Editing an antibody Fv against a DUF2188 protein

The target was a DUF2188 domain-containing protein from Bradyrhizobium sediminis, possibly just one domain of it.

Target sequence: MSIRRDTWYVAFRHPNGLPEAYARASRTFATELEAKQFAAERLVDGCDDVTAGTLNPHQPKRIIGSSQLPRWLGIDK

Starting Fv, with heavy (H:) and light (L:) chains each numbered sequentially: VH: QVQLVQSGAEVKKPGSSVKVSCKAFGGNLGISPISWVRQAPGQGLEWMGRIFFFLGATNYAQKFQGRVTLIADKSTNTAYMELSSLRSEDTAVYYCAGGIIDRSGKVIAIWGQGTMVTVSS VL: DIQMTQSPSSLSASVGDRVTITCRASQGIDNELAWYQQKPEKAPKSLIYAASRLQSGVPSRFSGSGSGTDFTLTISSLQPEDFATYYCQQRYSGPLTFGGGTKVEIK

All structures and outcomes below were computed, not measured.

Round 1. H:I100V shortened an isoleucine in CDR-H3 that had no steady target contact. The variant was predicted to bind about as well as the parent sequence, which was retained. Valine made no steady contact either, so the missing carbon probably mattered little.

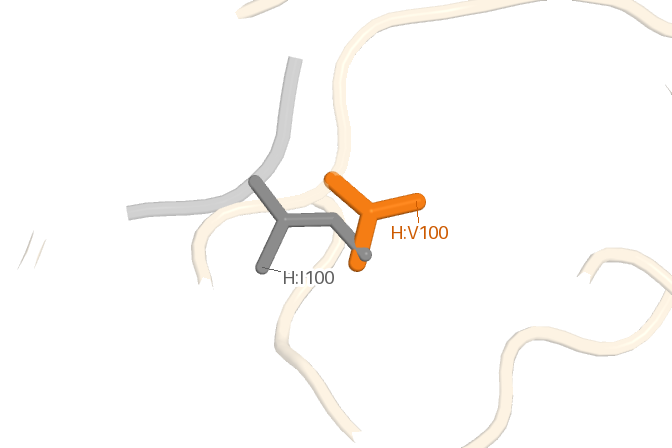
H:I100V, with no target residue near enough to draw; close-ups show old side chains in gray, new ones in orange and target residues in blue. Here and below, any dashes link polar atoms that lie close in one sampled model; a bond that most other predictions lack is treated as absent in the text.

Round 2. H:N59L+L:S52Q replaced H:Asn59, which hydrogen-bonded to target Gln37, and L:Ser52, which grazed target Asn16. According to the model, the pair likely diminished binding, and it was dropped. No reliable pose emerged. Leucine's side chain cannot form hydrogen bonds, a plausible cost, although the light-chain edit may have contributed.

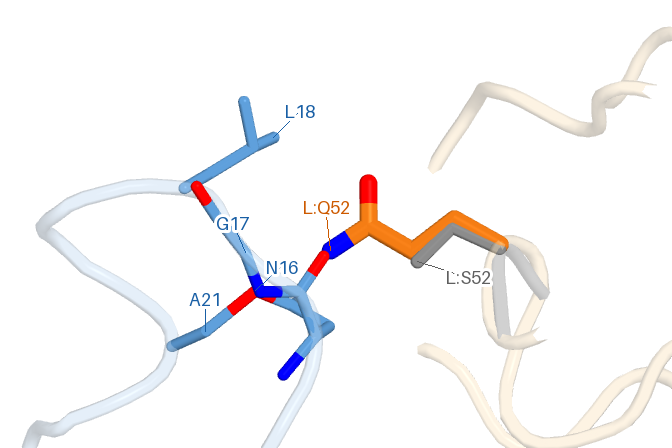
L:S52Q, overlaid on the parent pose, near target Asn16, Gly17, Leu18 and Ala21.

Round 3. H:F52Y+L:R53I changed H:Phe52, which lay against target helix residues Gln37, Ala40 and Glu41, and L:Arg53, which rested on target Pro15 and Asn16. With these edits the predicted complex weakened, so the parent sequence stood. The new contacts were uncertain. Tyrosine's hydroxyl may have fitted poorly against the helix, but its effect could not be separated from the loss of arginine.

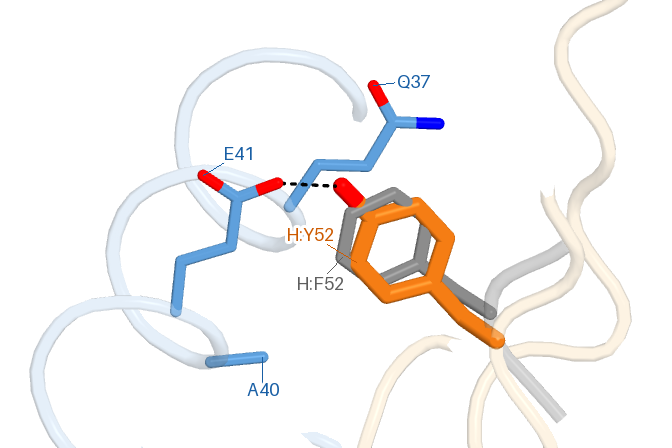
H:F52Y beside target Gln37, Ala40 and Glu41.

Round 4. H:F52W+L:R53I altered the same contacts, this time with a larger ring facing the helix. This variant was predicted to bind worse and was discarded. It could not be placed with confidence. Tryptophan may have crowded the helix, though the shared L:R53I edit could also explain both rounds.

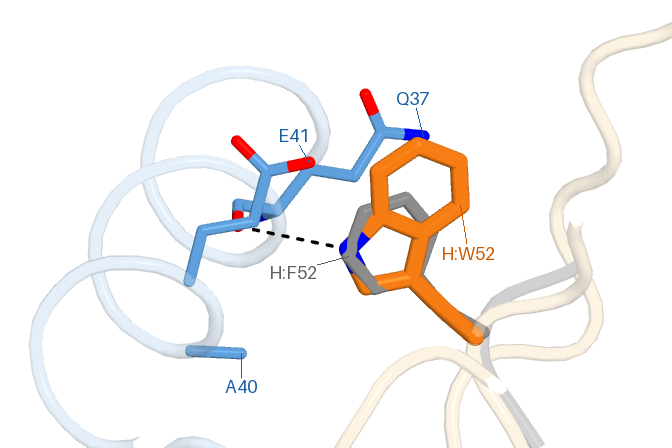
H:F52W beside target Gln37, Ala40 and Glu41.

Round 5. H:L55I+L:D30E+L:L96R changed H:Leu55, which packed against target Lys36 and Gln37, and two residues without steady contacts. The model suggested reduced binding, and none was kept. Without a dependable pose, the cause remained open. Isoleucine branches closer to the backbone than leucine and might have packed differently, while arginine added charge at a formerly nonpolar position.

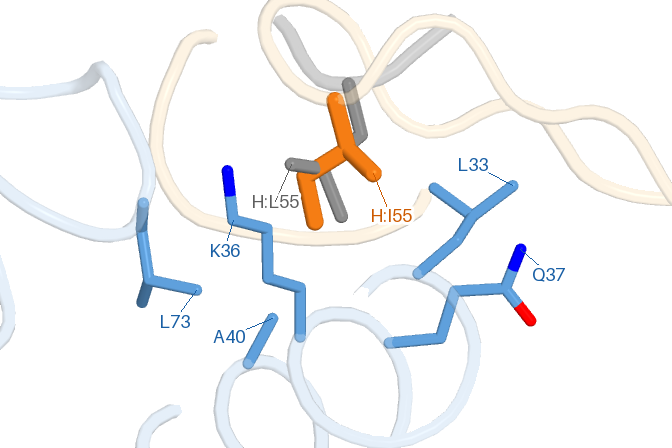
H:L55I near target Leu33, Lys36, Gln37, Ala40 and Leu73.

Round 6. H:S32G+H:F52L removed a serine side chain that brushed target Val44 and the ring lying on target Gln37, Ala40 and Glu41. The modelled complex weakened, and the edits were set aside. Its geometry was unresolved. Leucine may have covered the helix less well than a flat ring, or glycine may have loosened CDR-H1.

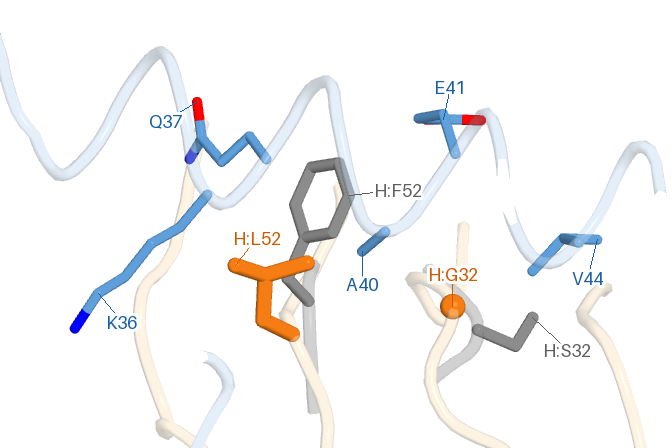
H:S32G+H:F52L near target Lys36, Gln37, Ala40, Glu41 and Val44.

Round 7. H:F52W+L:Y92H enlarged the helix-facing ring and replaced L:Tyr92, which packed against target strand residue Arg27 and shared a backbone hydrogen bond with it. Predicted binding was far worse, and the parent sequence stayed. No trustworthy pose was found. The drop exceeded that with H:F52W in round 4, hinting that the smaller, more polar histidine suited Arg27 poorly.

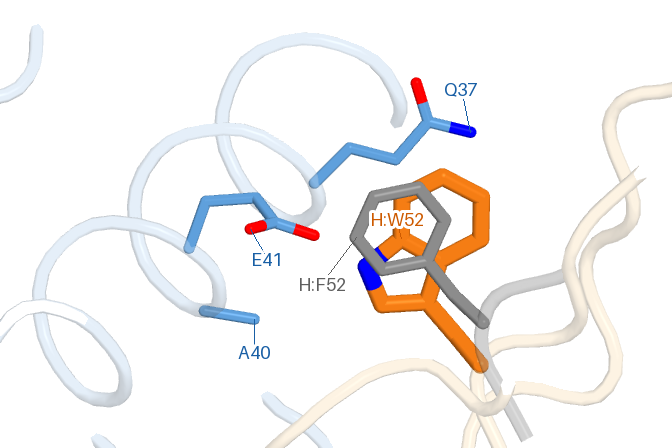
H:F52W with target Gln37, Ala40 and Glu41.

Round 8. H:F54V+H:T58A+L:L96W changed H:Phe54, which only skimmed target Leu73, Gly74 and Ile75, and two residues lacking steady contacts. By the model's account, binding was essentially unaffected, and the set was not adopted. H:Val54 packed against target Gly74 and Ile75, L:Trp96 reached target Glu41, and H:Ala58 made no steady contact. The extra packing brought no evident net gain.

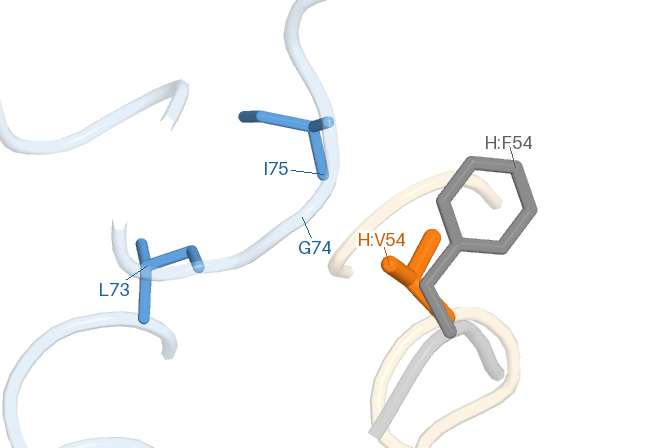
H:F54V beside target Leu73, Gly74 and Ile75.

Round 9. L:Y92F removed the hydroxyl from the ring resting on target Arg27. The predicted complex remained about as strong, and the parent sequence was unchanged. Phenylalanine preserved both the packing and the backbone hydrogen bond, suggesting that the hydroxyl was dispensable.

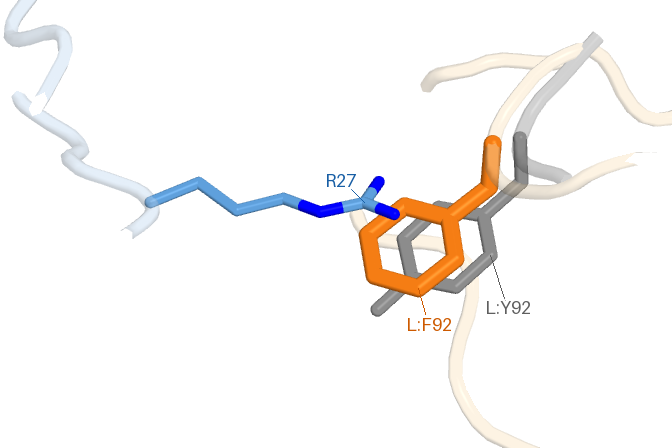
L:Y92F beside target Arg27.

Round 10. H:I31L+H:I101R changed H:Ile31, which sat on target Ala40, Leu43, Val44 and Ile75, and H:Ile101, which had no steady contact. This variant was predicted to bind better and became the parent sequence. H:Leu31 packed against target Leu43, Leu73 and Ile75, while H:Arg101 found no steady partner. Leucine may have suited this hydrophobic patch, but an indirect effect of arginine was also possible.

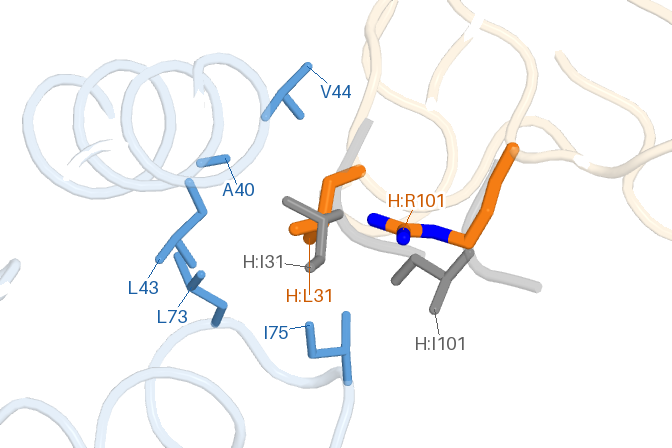
H:I31L+H:I101R, with target Ala40, Leu43, Val44, Leu73 and Ile75.

Round 11. H:F52N+H:N59L+L:R53I replaced the ring on target Gln37 and Glu41, the asparagine bonded to Gln37, and the arginine on target Pro15. The model indicated much weaker binding, and all three were rejected. The binding mode was uncertain. Losing aromatic packing and a hydrogen bond at Gln37 together could explain the large decline.

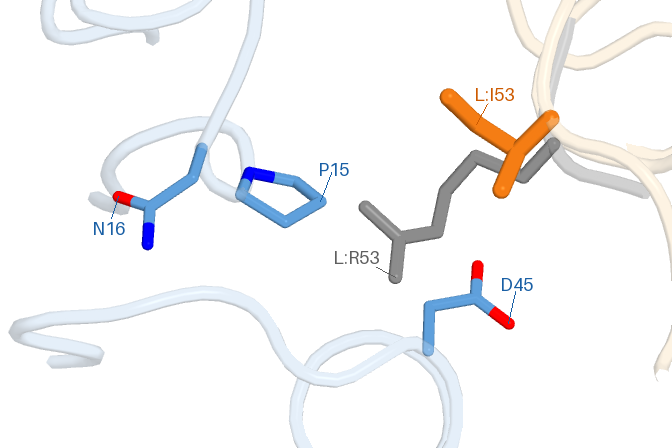
L:R53I, overlaid on the parent pose, near target Pro15, Asn16 and Asp45.

Round 12. H:S32R+H:A57L+L:Y92N changed the serine grazing target Val44, the alanine against target Leu33 and Gln37, and the tyrosine on target Arg27. The computed complex weakened greatly, leaving the parent sequence in place. No pose was convincing. Bulkier side chains may have crowded the helix, while asparagine offered Arg27 no ring, but neither effect was isolated.

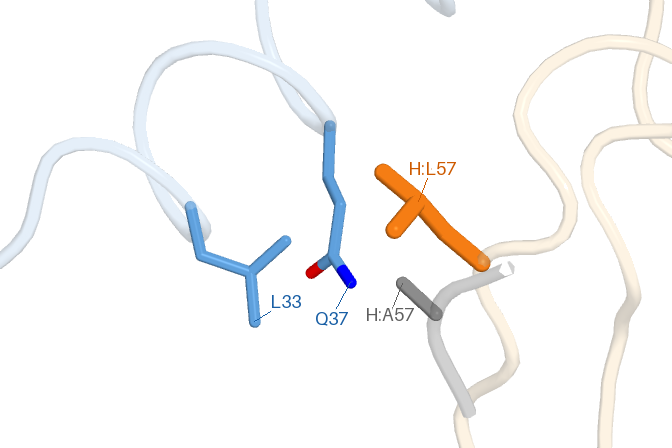
H:A57L beside target Leu33 and Gln37.

Round 13. H:G99K added a long, positive side chain at a CDR-H3 glycine with no steady contact. The variant was predicted to bind far better and became the parent sequence. H:Lys99 packed against target Val44 and formed a salt bridge with target Asp45. H:Pro33 also gained contact with target Glu41, and L:Glu32 no longer lay near the like-charged Asp45. Lysine probably suited this site because its hydrocarbon stem could cover valine while its amine paired with aspartate.

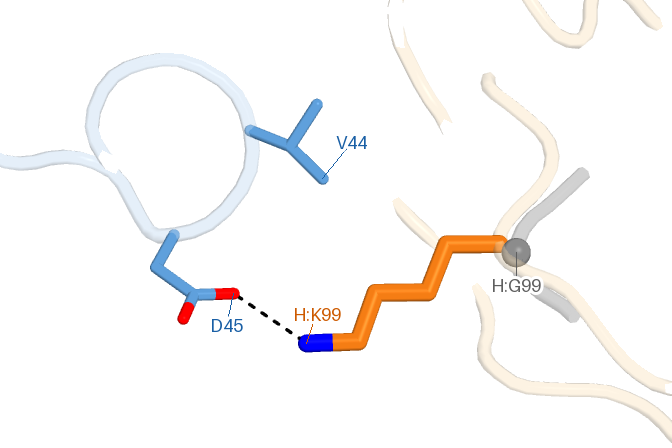
H:G99K beside target Val44 and Asp45.

Round 14. H:L31I+H:I34L+L:N31D changed H:Leu31, now on target Ala40, Leu43, Leu73 and Ile75, along with H:Ile34, which lacked steady contacts, and L:Asn31, which grazed target His14. The model suggested little change in binding, so the edits were not carried forward. H:Ile31 traded target Leu73 for Val44, L:Asp31 hydrogen-bonded to His14, and H:Leu34 gained no steady contact. The hydrophobic patch appeared to accept either isomer, unless the other edits masked a difference.

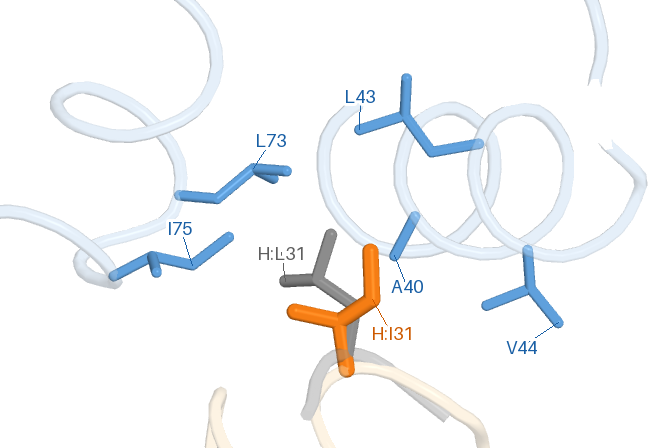
H:L31I among target Ala40, Leu43, Val44, Leu73 and Ile75.

Round 15. H:F54I+H:A57S+L:R53G changed the phenylalanine on target Ile75, the alanine on target Leu33 and Gln37, and the arginine on target Pro15. With these edits the predicted complex strengthened, and all were kept. H:Ile54 packed against target Gly74 and Ile75, H:Ser57 retained the Leu33 contact and hydrogen-bonded to Gln37, and L:Gly53 merely brushed target Leu18. Serine's new bond was a plausible contributor, since similar packing by H:Val54 had brought no net gain in round 8, but no edit was tested alone.

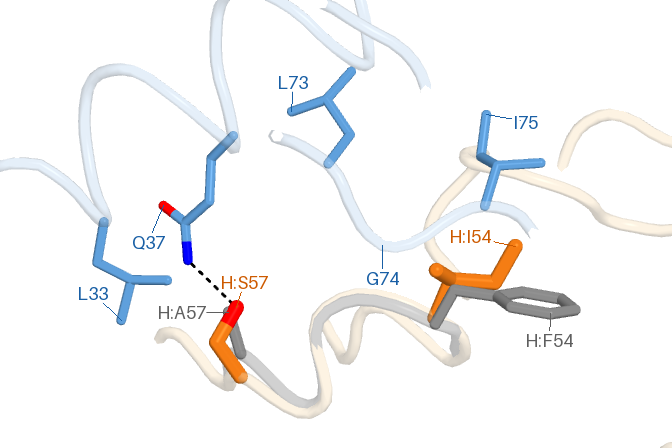
H:F54I+H:A57S near target Leu33, Gln37, Leu73, Gly74 and Ile75.

The best design carried H:I31L+H:F54I+H:A57S+H:G99K+H:I101R+L:R53G. It had a confidently modelled interface and was predicted to bind far better than the starting Fv.

Final sequence: VH: QVQLVQSGAEVKKPGSSVKVSCKAFGGNLGLSPISWVRQAPGQGLEWMGRIFFILGSTNYAQKFQGRVTLIADKSTNTAYMELSSLRSEDTAVYYCAGKIRDRSGKVIAIWGQGTMVTVSS VL: DIQMTQSPSSLSASVGDRVTITCRASQGIDNELAWYQQKPEKAPKSLIYAASGLQSGVPSRFSGSGSGTDFTLTISSLQPEDFATYYCQQRYSGPLTFGGGTKVEIK

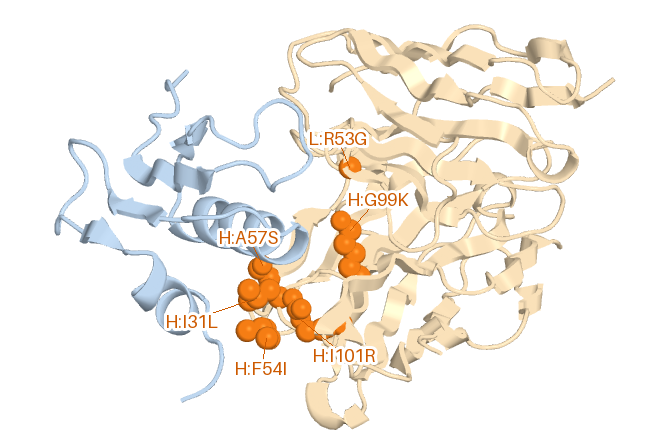
The final complex, with the target in pale blue, the binder in pale orange and side chains differing from the start as orange spheres.

The predictions favored a binder that covered the target helix from Leu33 to Asp45 and matched its acidic residues with positive charges. The clearest gain came from H:Lys99 at target Val44 and Asp45, while H:Arg50 and L:Arg91 paired with target Glu41. Target Gln37 was served by hydrogen bonds from H:Ser57 and H:Asn59 and packing from H:Phe52 and H:Leu55. Branched hydrophobic side chains at H:31 and H:54 suited the patch of target Leu43, Leu73 and Ile75. Target Arg27 took a salt bridge from L:Glu32 and either tyrosine or phenylalanine at L:92.

The predictions disfavored variants that replaced H:Phe52, put leucine at H:59, added bulk at H:32 and H:57, or put histidine or asparagine at L:92. Those edits always came in combinations, so their individual costs remained uncertain.